HicB is a bacterial antitoxin, the partner that neutralizes the toxin HicA. The site considered here spans a set of strands carrying Glu15, Val31 and Tyr33, the loops beside them, and a helical face running from Glu39 to His58.

The target sequence: MAKARYRYNVILRPEPEGGFTATVPALPGCVTYGRTIEEARQMAKDAVTGYIASLKKHKEPIPSDDETLVTSLDLEYAPASGH

The starting design, a helical minibinder of 94 residues: RSRLDELFERQLAFAERERDPGRGLVFLLSAISLQYGREEGDPGESPYSRAFANPRIRAVFERLDAAADDDDEEVREALDRLADEKRREAARRR

In silico complex, binder last:
Amino acid sequence: MAKARYRYNVILRPEPEGGFTATVPALPGCVTYGRTIEEARQMAKDAVTGYIASLKKHKEPIPSDDETLVTSLDLEYAPASGH
Amino acid sequence: RSRLDELFERQLAFAERERDPGRGLVFLLSAISLQYGREEGDPGESPYSRAFANPRIRAVFERLDAAADDDDEEVREALDRLADEKRREAARRR
Repeated sequence: MAKARYRYNVILRPEPEGGFTATVPALPGCVTYGRTIEEARQMAKDAVTGYIASLKKHKEPIPSDDETLVTSLDLEYAPASGH
Repeated sequence: RSRLDELFERQLAFAERERDPGRGLVFLLSAISLQYGREEGDPGESPYSRAFANPRIRAVFERLDAAADDDDEEVREALDRLADEKRREAARRR
């Protein structure tokens, strides 16, 4: 029997120093690091689990990405200098 | 300067301000991984003991350790593992 479901978007970024950061925007401060994409994603899952447990313990609101939409913009831009 | 350095400072600041030991531990472990997770430790050693050369990390750890409820076993176990890393760094400095 399933309990409440918690959907969270995870943003993975390769870092110039190597490895990946995983950020969960719906949970302020939920940022993890892994040497591979899968490690970073697993670390994020563990961090989210601990984060939610803390929110539940203290009866704080639990954010969700159930209604969050993600899109991409392709922009052309000029140098910032000048005007 | 680097993006990872900026994230480290932000996460450490979150940990410094967080009152709940469980959430504070999430922020502290995040900060440690961001600054020290890139490195391979010596054979048979965790790279994270070096984090405890940083006095801000020590201070956050000590506050969370003192505040943690003994009946939260997962938080207590994680703090005990960090205590081992802190002791290893203290021994290294001597």

All structures and binding changes described here were computed, and none was measured. Each trial made one or two replacements in the baseline, meaning the best design so far, and these were carried forward only when the variant became the new baseline.

## Trial 1: R3F and E40D

Binder Arg3, in the first helix, formed a salt bridge with target Glu15, hydrogen-bonded to Thr21 and lay against the like-charged Arg13. The binder's loop residue Glu40 paired with target Arg35. As a result of R3F and E40D, much of the predicted affinity toward the target was lost.

No reliable bound arrangement emerged. Phenylalanine cannot reproduce arginine's polar bonds, and aspartate has less reach than glutamate, so either replacement could have been responsible.

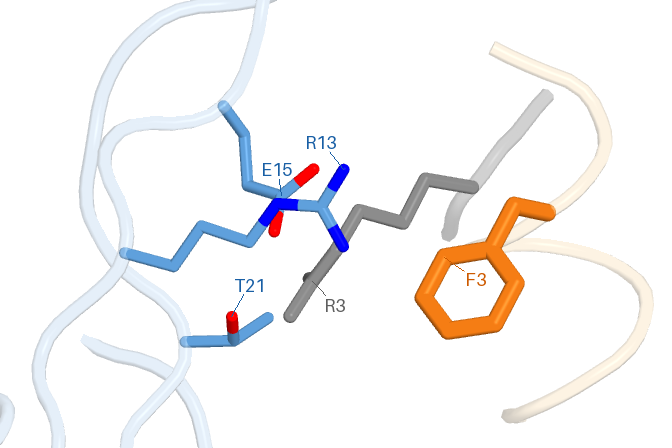
R3F beside target Arg13, Glu15 and Thr21, with the old side chain in gray, the new one in orange and target residues in blue. Throughout, dashed lines are the polar contacts of just the one model drawn; the text follows the consensus of the predictions, so the two can differ.

## Trial 2: L4Y

Next along the binder's helix, Leu4 rested against target Glu15 and Glu17. In the L4Y variant, predicted recognition of the target was far poorer.

The binder could no longer be placed with confidence. A tyrosine ring may have been too large and rigid for the space leucine occupied.

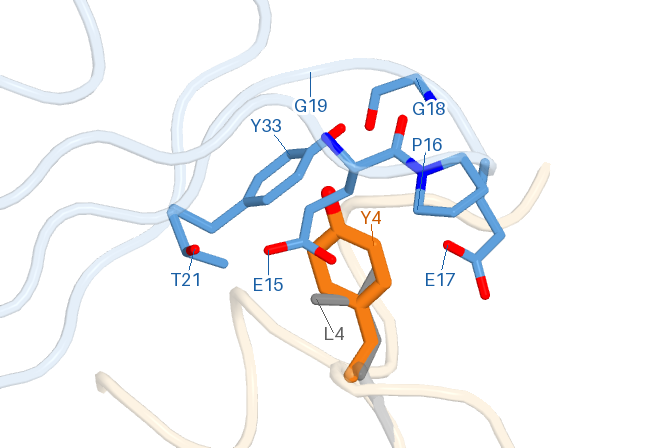
L4Y laid onto the earlier design's pose, near target Glu15, Glu17, Thr21 and Tyr33.

## Trial 3: S30G

Ser30, in the binder's second helix, hydrogen-bonded to the backbone of target Val31. Checked in silico, S30G looked like an upgrade, and it became the baseline.

Gly30 only grazed target Val31 and Thr32, while binder Leu34 gained contact with target Tyr33. Two polar links disappeared, from binder Asp20 to target His58 and from binder Asp72 to target Lys57. Glycine usually destabilizes a helix, but removing the side chain here may have let the helix settle more comfortably against the target strand.

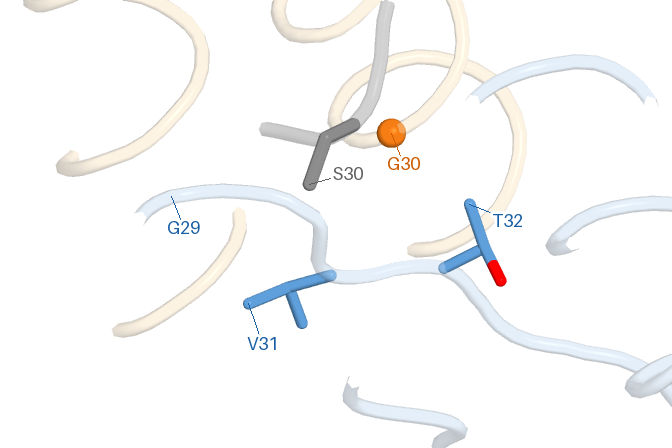
S30G with target Gly29, Val31 and Thr32.

## Trial 4: G37L

Farther along the same helix, binder Gly37 made slight contact with target Tyr33 and Arg35. As a result of G37L, computed affinity decreased sharply.

There was no dependable complex to inspect. Leucine probably needed more room than was available beside target Tyr33: a light contact does not always signal a cavity waiting to be filled.

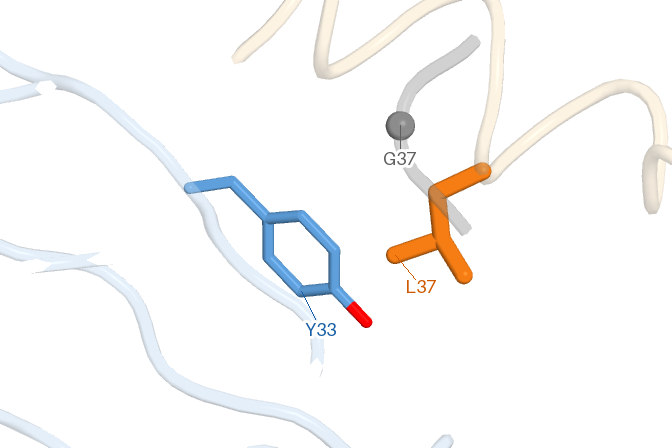
G37L laid onto the earlier design's pose, beside target Tyr33.

## Trial 5: G30V

Binder Gly30 just brushed target Val31 and Thr32. As a result of G30V, a great deal of predicted affinity toward HicB was lost.

The variant had no convincing docked position. Valine branches right next to the backbone, so it plausibly held apart surfaces that needed to lie close together.

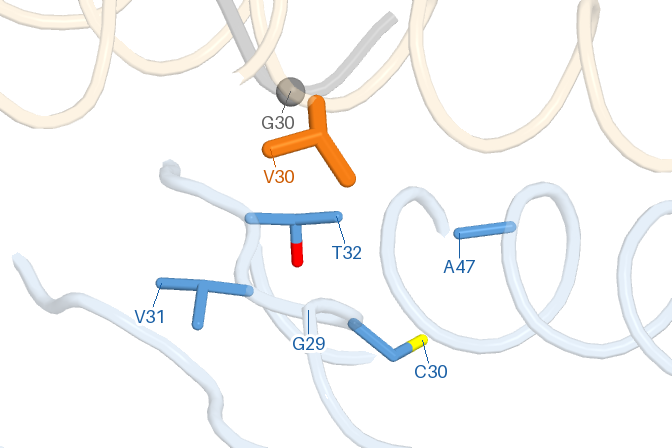
G30V among target Gly29, Cys30, Val31, Thr32 and Ala47.

## Trial 6: R10E

Arg10, in the binder's first helix, had only a glancing contact with target Val31. In the R10E variant, modelled recognition of the target was essentially intact, and the baseline stayed as it was.

Glu10 made no lasting target contact, though binder Gln11 gained a hydrogen bond to the backbone of target Val31. Tolerance of a full charge reversal suggested that position 10 contributed little to the interface.

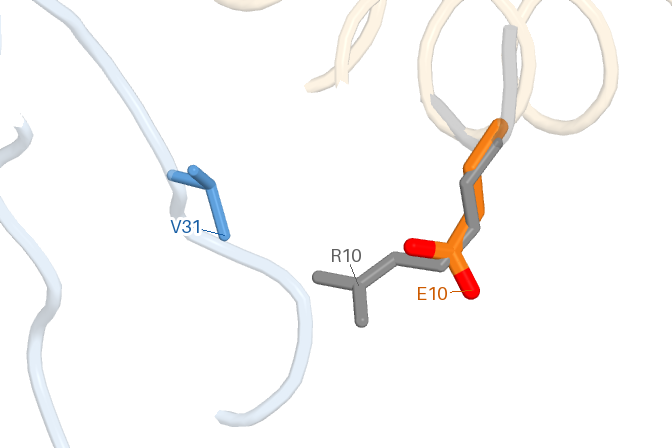
R10E near target Val31.

## Trial 7: L4I and E39D

Binder Leu4 now touched target Glu15, Glu17 and Tyr33, while the binder's loop residue Glu39 skimmed target Arg35. Checked in silico, L4I with E39D looked like a wash, and neither was kept.

Ile4 retained contact with target Glu15 and Tyr33, and Asp39 had no steady partner. Among other shifts, binder Phe14 met target Gly29 and binder Val26 left target Cys30. Isoleucine seemed a reasonable substitute, matching leucine in size and hydrophobicity, although the two replacements could have offset each other.

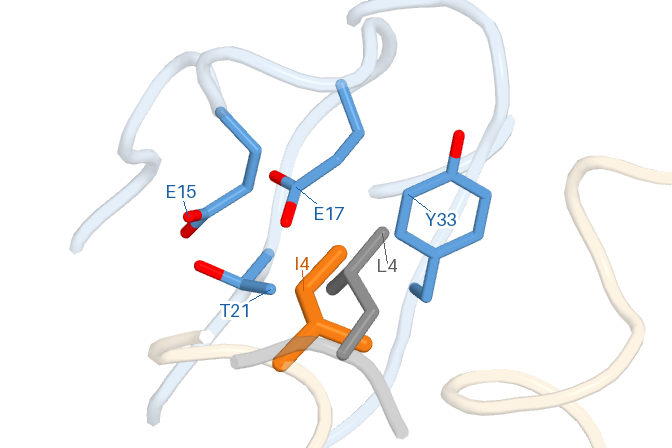
L4I with target Glu15, Glu17, Thr21 and Tyr33.

## Trial 8: G30R

This replacement put a long, charged side chain at binder Gly30, which lay lightly against target Val31 and Thr32. As a result of G30R, predicted affinity fell steeply.

Arg30 leaned on target Gly29 and the binder shifted, breaking the hydrogen bond from its Ser2 to target Glu17. With serine, valine and arginine all trailing glycine, lack of space was the simplest explanation.

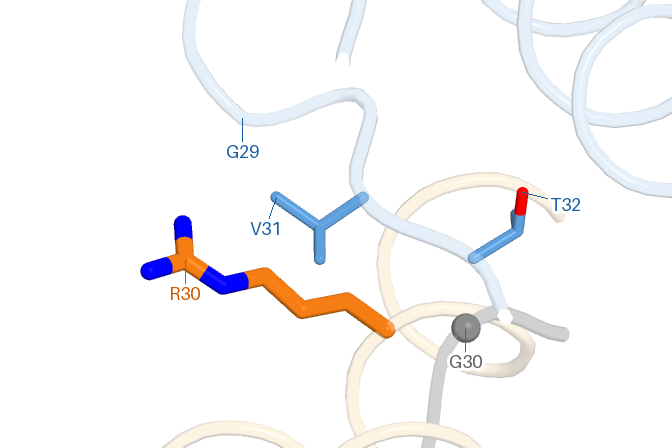
G30R beside target Gly29, Val31 and Thr32.

## Trial 9: L4V and R23H

Binder Leu4 sat against target Glu15, Glu17 and Tyr33, and binder Arg23, early in the second helix, lay on target Tyr51 and Ser54. In the variant with L4V and R23H, predicted recognition was poorer.

Val4 reached only target Glu15, whereas His23 kept both of arginine's partners and added a hydrogen bond to target Ser54. That pointed toward valine being too short, but the histidine could not be ruled out.

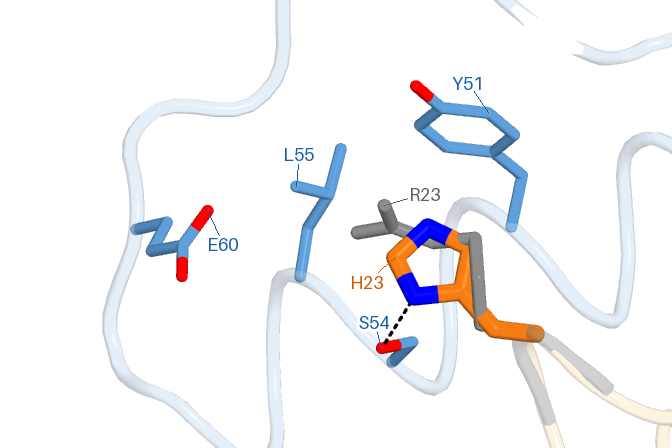
R23H with target Tyr51, Ser54, Leu55 and Glu60.

## Trial 10: R38E

Arg38, at the end of the binder's second helix, rested on target Tyr33. Checked in silico, R38E looked like a major downgrade.

Glu38 still touched that tyrosine, so the local contacts did not explain the drop. One possibility was that a negative charge sat poorly near target Glu17.

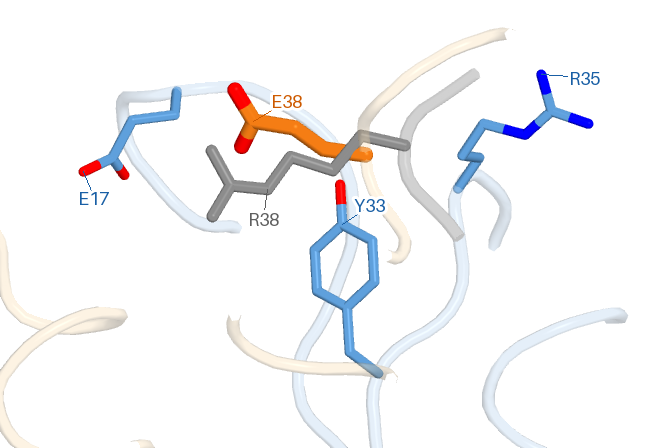
R38E near target Glu17, Tyr33 and Arg35.

## Trial 11: G22Y

Binder Gly22, in the second helix, faced the target helix and lightly touched its Gly50, Tyr51 and Ser54. As a result of G22Y, much of the computed affinity toward the target was lost.

Tyr22 lay across target Ala53, Ser54 and Lys57, but binder Val26 lost its packing with target Cys30, as did binder Ser33 with target Tyr33. The ring may have gained its own contacts by disturbing the fit of the rest of the helix.

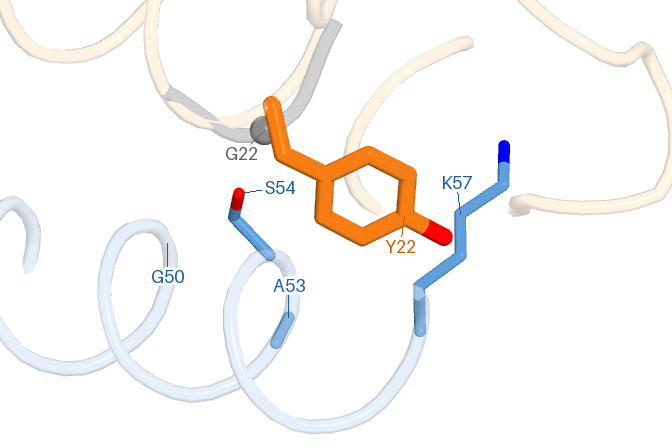
G22Y against target Gly50, Ala53, Ser54 and Lys57.

## Trial 12: G22S

A much smaller side chain went into the same spot, where binder Gly22 skirted target Gly50, Tyr51 and Ser54. In the G22S variant, modelled recognition was poorer.

Ser22 touched target Ser54 and hydrogen-bonded to the backbone of Gly50, yet binder Val26 again parted from target Cys30. The penalty was milder than with tyrosine, consistent with crowding that grew with side-chain size.

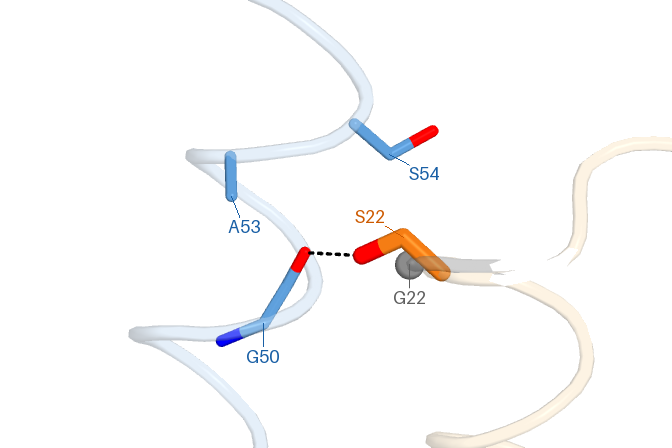
G22S with target Gly50, Ala53 and Ser54.

## Trial 13: L25V and E40G

Binder Leu25, in the second helix, had no consistent target contact, and binder Glu40 now only grazed target Arg35. Checked in silico, L25V with E40G looked like an upgrade, and both entered the baseline.

Val25 likewise stayed off the target, and Gly40 kept the faint contact. However, binder Tyr36 now packed against target Tyr33 and Arg35 and made a backbone hydrogen bond to the latter, while binder Arg38 left target Tyr33. A more flexible loop might have allowed this rearrangement, but neither replacement was tested alone.

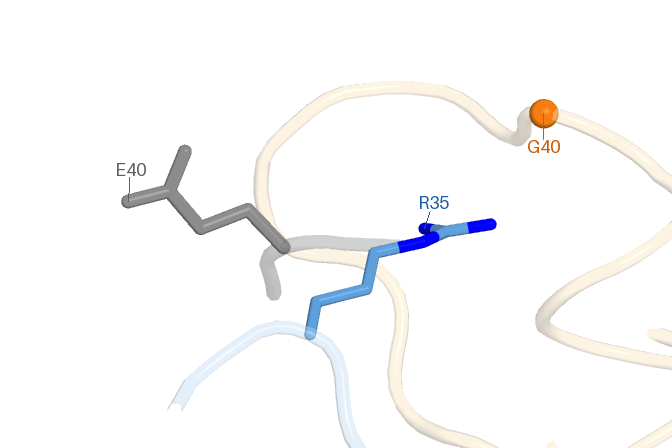
E40G near target Arg35, with the earlier binder laid onto the variant's pose.

## Trial 14: Y36R

Binder Tyr36, late in the second helix, nestled against target Tyr33, Arg35 and Glu39. It hydrogen-bonded to that glutamate and, through its backbone, to the arginine. As a result of Y36R, predicted affinity decreased.

Arg36 formed a salt bridge with target Glu39 but lost the contact with Tyr33 and brought its positive charge close to Arg35. Repulsion and reduced packing probably outweighed the new ion pair.

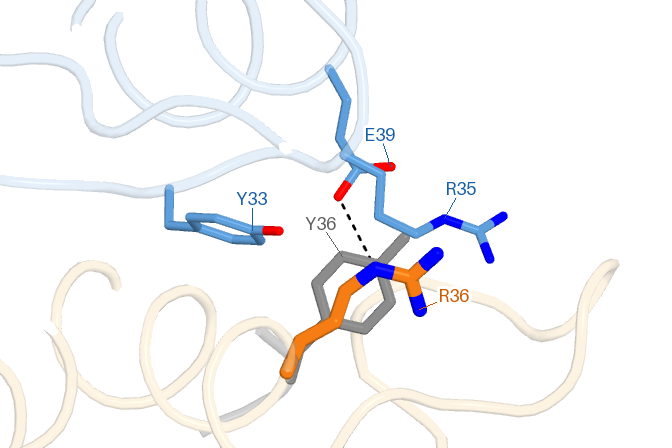
Y36R among target Tyr33, Arg35 and Glu39.

## Trial 15: Y36E

The opposite charge came next at binder Tyr36, which lay against target Tyr33, Arg35 and Glu39. As a result of Y36E, a large share of predicted affinity toward HicB was lost.

Glu36 kept only the backbone hydrogen bond to target Arg35, and it may have been repelled by target Glu39. Together, the two charged replacements suggested that this patch preferred tyrosine's broad, neutral ring.

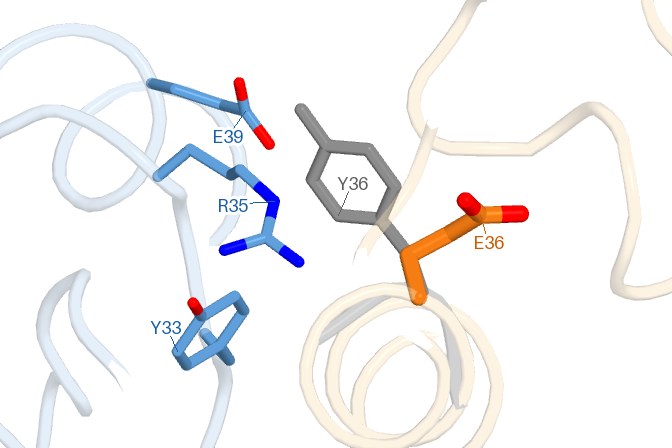
Y36E with target Tyr33, Arg35 and Glu39.

## Trial 16: F27Y

Phe27, in the binder's second helix, covered the target's loop residue Gly29. In the F27Y variant, predicted recognition of the target was better, and this design became the baseline.

Tyr27 covered the same glycine with no new hydrogen bond to the target, and binder Glu74 lost contact with target Thr49. The contacts left the gain unexplained, though a hydroxyl could suit a ring edge exposed to water.

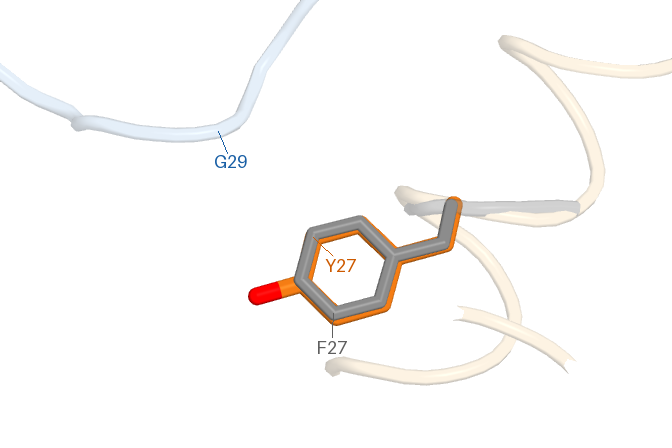
F27Y beside target Gly29.

## Trial 17: S33L and G40Y

Binder Ser33, in the second helix, touched target Tyr33 and Met43 and hydrogen-bonded to the tyrosine's backbone. Binder Gly40 brushed target Arg35. Checked in silico, S33L with G40Y looked like a downgrade.

Leu33 retained only target Met43, Tyr40 rested on target Arg35, and binder Leu29 came away from target Asp46 and Ala47. Trading serine's hydrogen bond for bulk was a plausible cause, as was stiffening the loop.

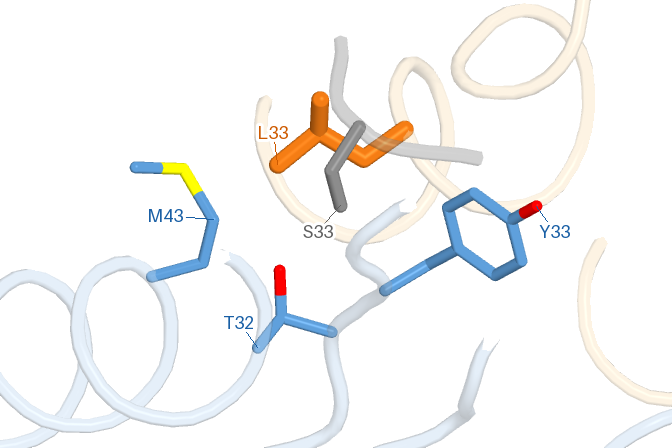
S33L near target Thr32, Tyr33 and Met43.

## Trial 18: L4K and D20Q

Binder Leu4 contacted target Glu15, Glu17 and Tyr33. The binder's loop residue Asp20 hydrogen-bonded to target Ser54, formed a salt bridge with Lys57 and touched His58. As a result of L4K and D20Q, computed affinity decreased greatly.

No trustworthy binding geometry was found. Glutamine could not keep the salt bridge, and lysine may have packed poorly despite its acidic neighbors, but the two effects could not be separated.

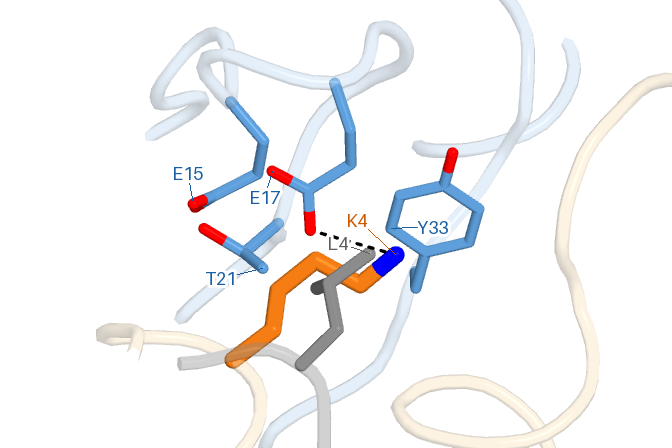
L4K with target Glu15, Glu17, Thr21 and Tyr33.

## What HicB wants from a binder

The best design came from trial 16 and carried L25V, F27Y, S30G and E40G. It was predicted to bind far better than the starting design, with a confidently modelled interface.

Its sequence: RSRLDELFERQLAFAERERDPGRGVVYLLGAISLQYGREGGDPGESPYSRAFANPRIRAVFERLDAAADDDDEEVREALDRLADEKRREAARRR

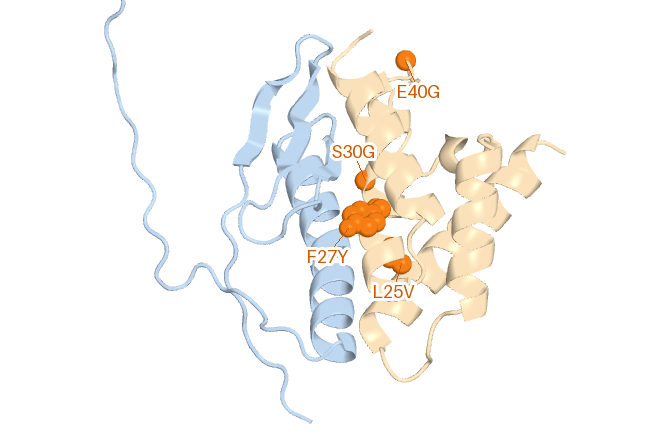
The whole final complex, with the target in pale blue, the binder in pale orange and side chains that differ from the start as orange spheres.

The predictions favored a second helix lying close against the target, with glycine at binder positions 22, 30 and 37. Every alternative tried at those positions fared worse, even serines that made hydrogen bonds. Between them, binder Val26 and Leu29 supplied hydrophobic packing around target Ala47, and binder Ser33 reached the backbone of target Tyr33. Tyrosine was preferred at binder position 27, over target Gly29, and at position 36, beside the opposite charges of target Arg35 and Glu39.

Around that core, the favored design kept Arg3 paired with target Glu15, a medium-sized aliphatic side chain at position 4, and Asp20 paired with target Lys57. The evidence for binder Arg3, Asp20 and Ser33 came from contacts and paired replacements only, and Val25 and Gly40 were supported only as a pair.

Above all, the predictions argued against adding bulk where the binder approached the target closely. They also disfavored tyrosine at binder position 4, either charge at 36 and glutamate at 38, while the peripheral position 10 tolerated a charge reversal.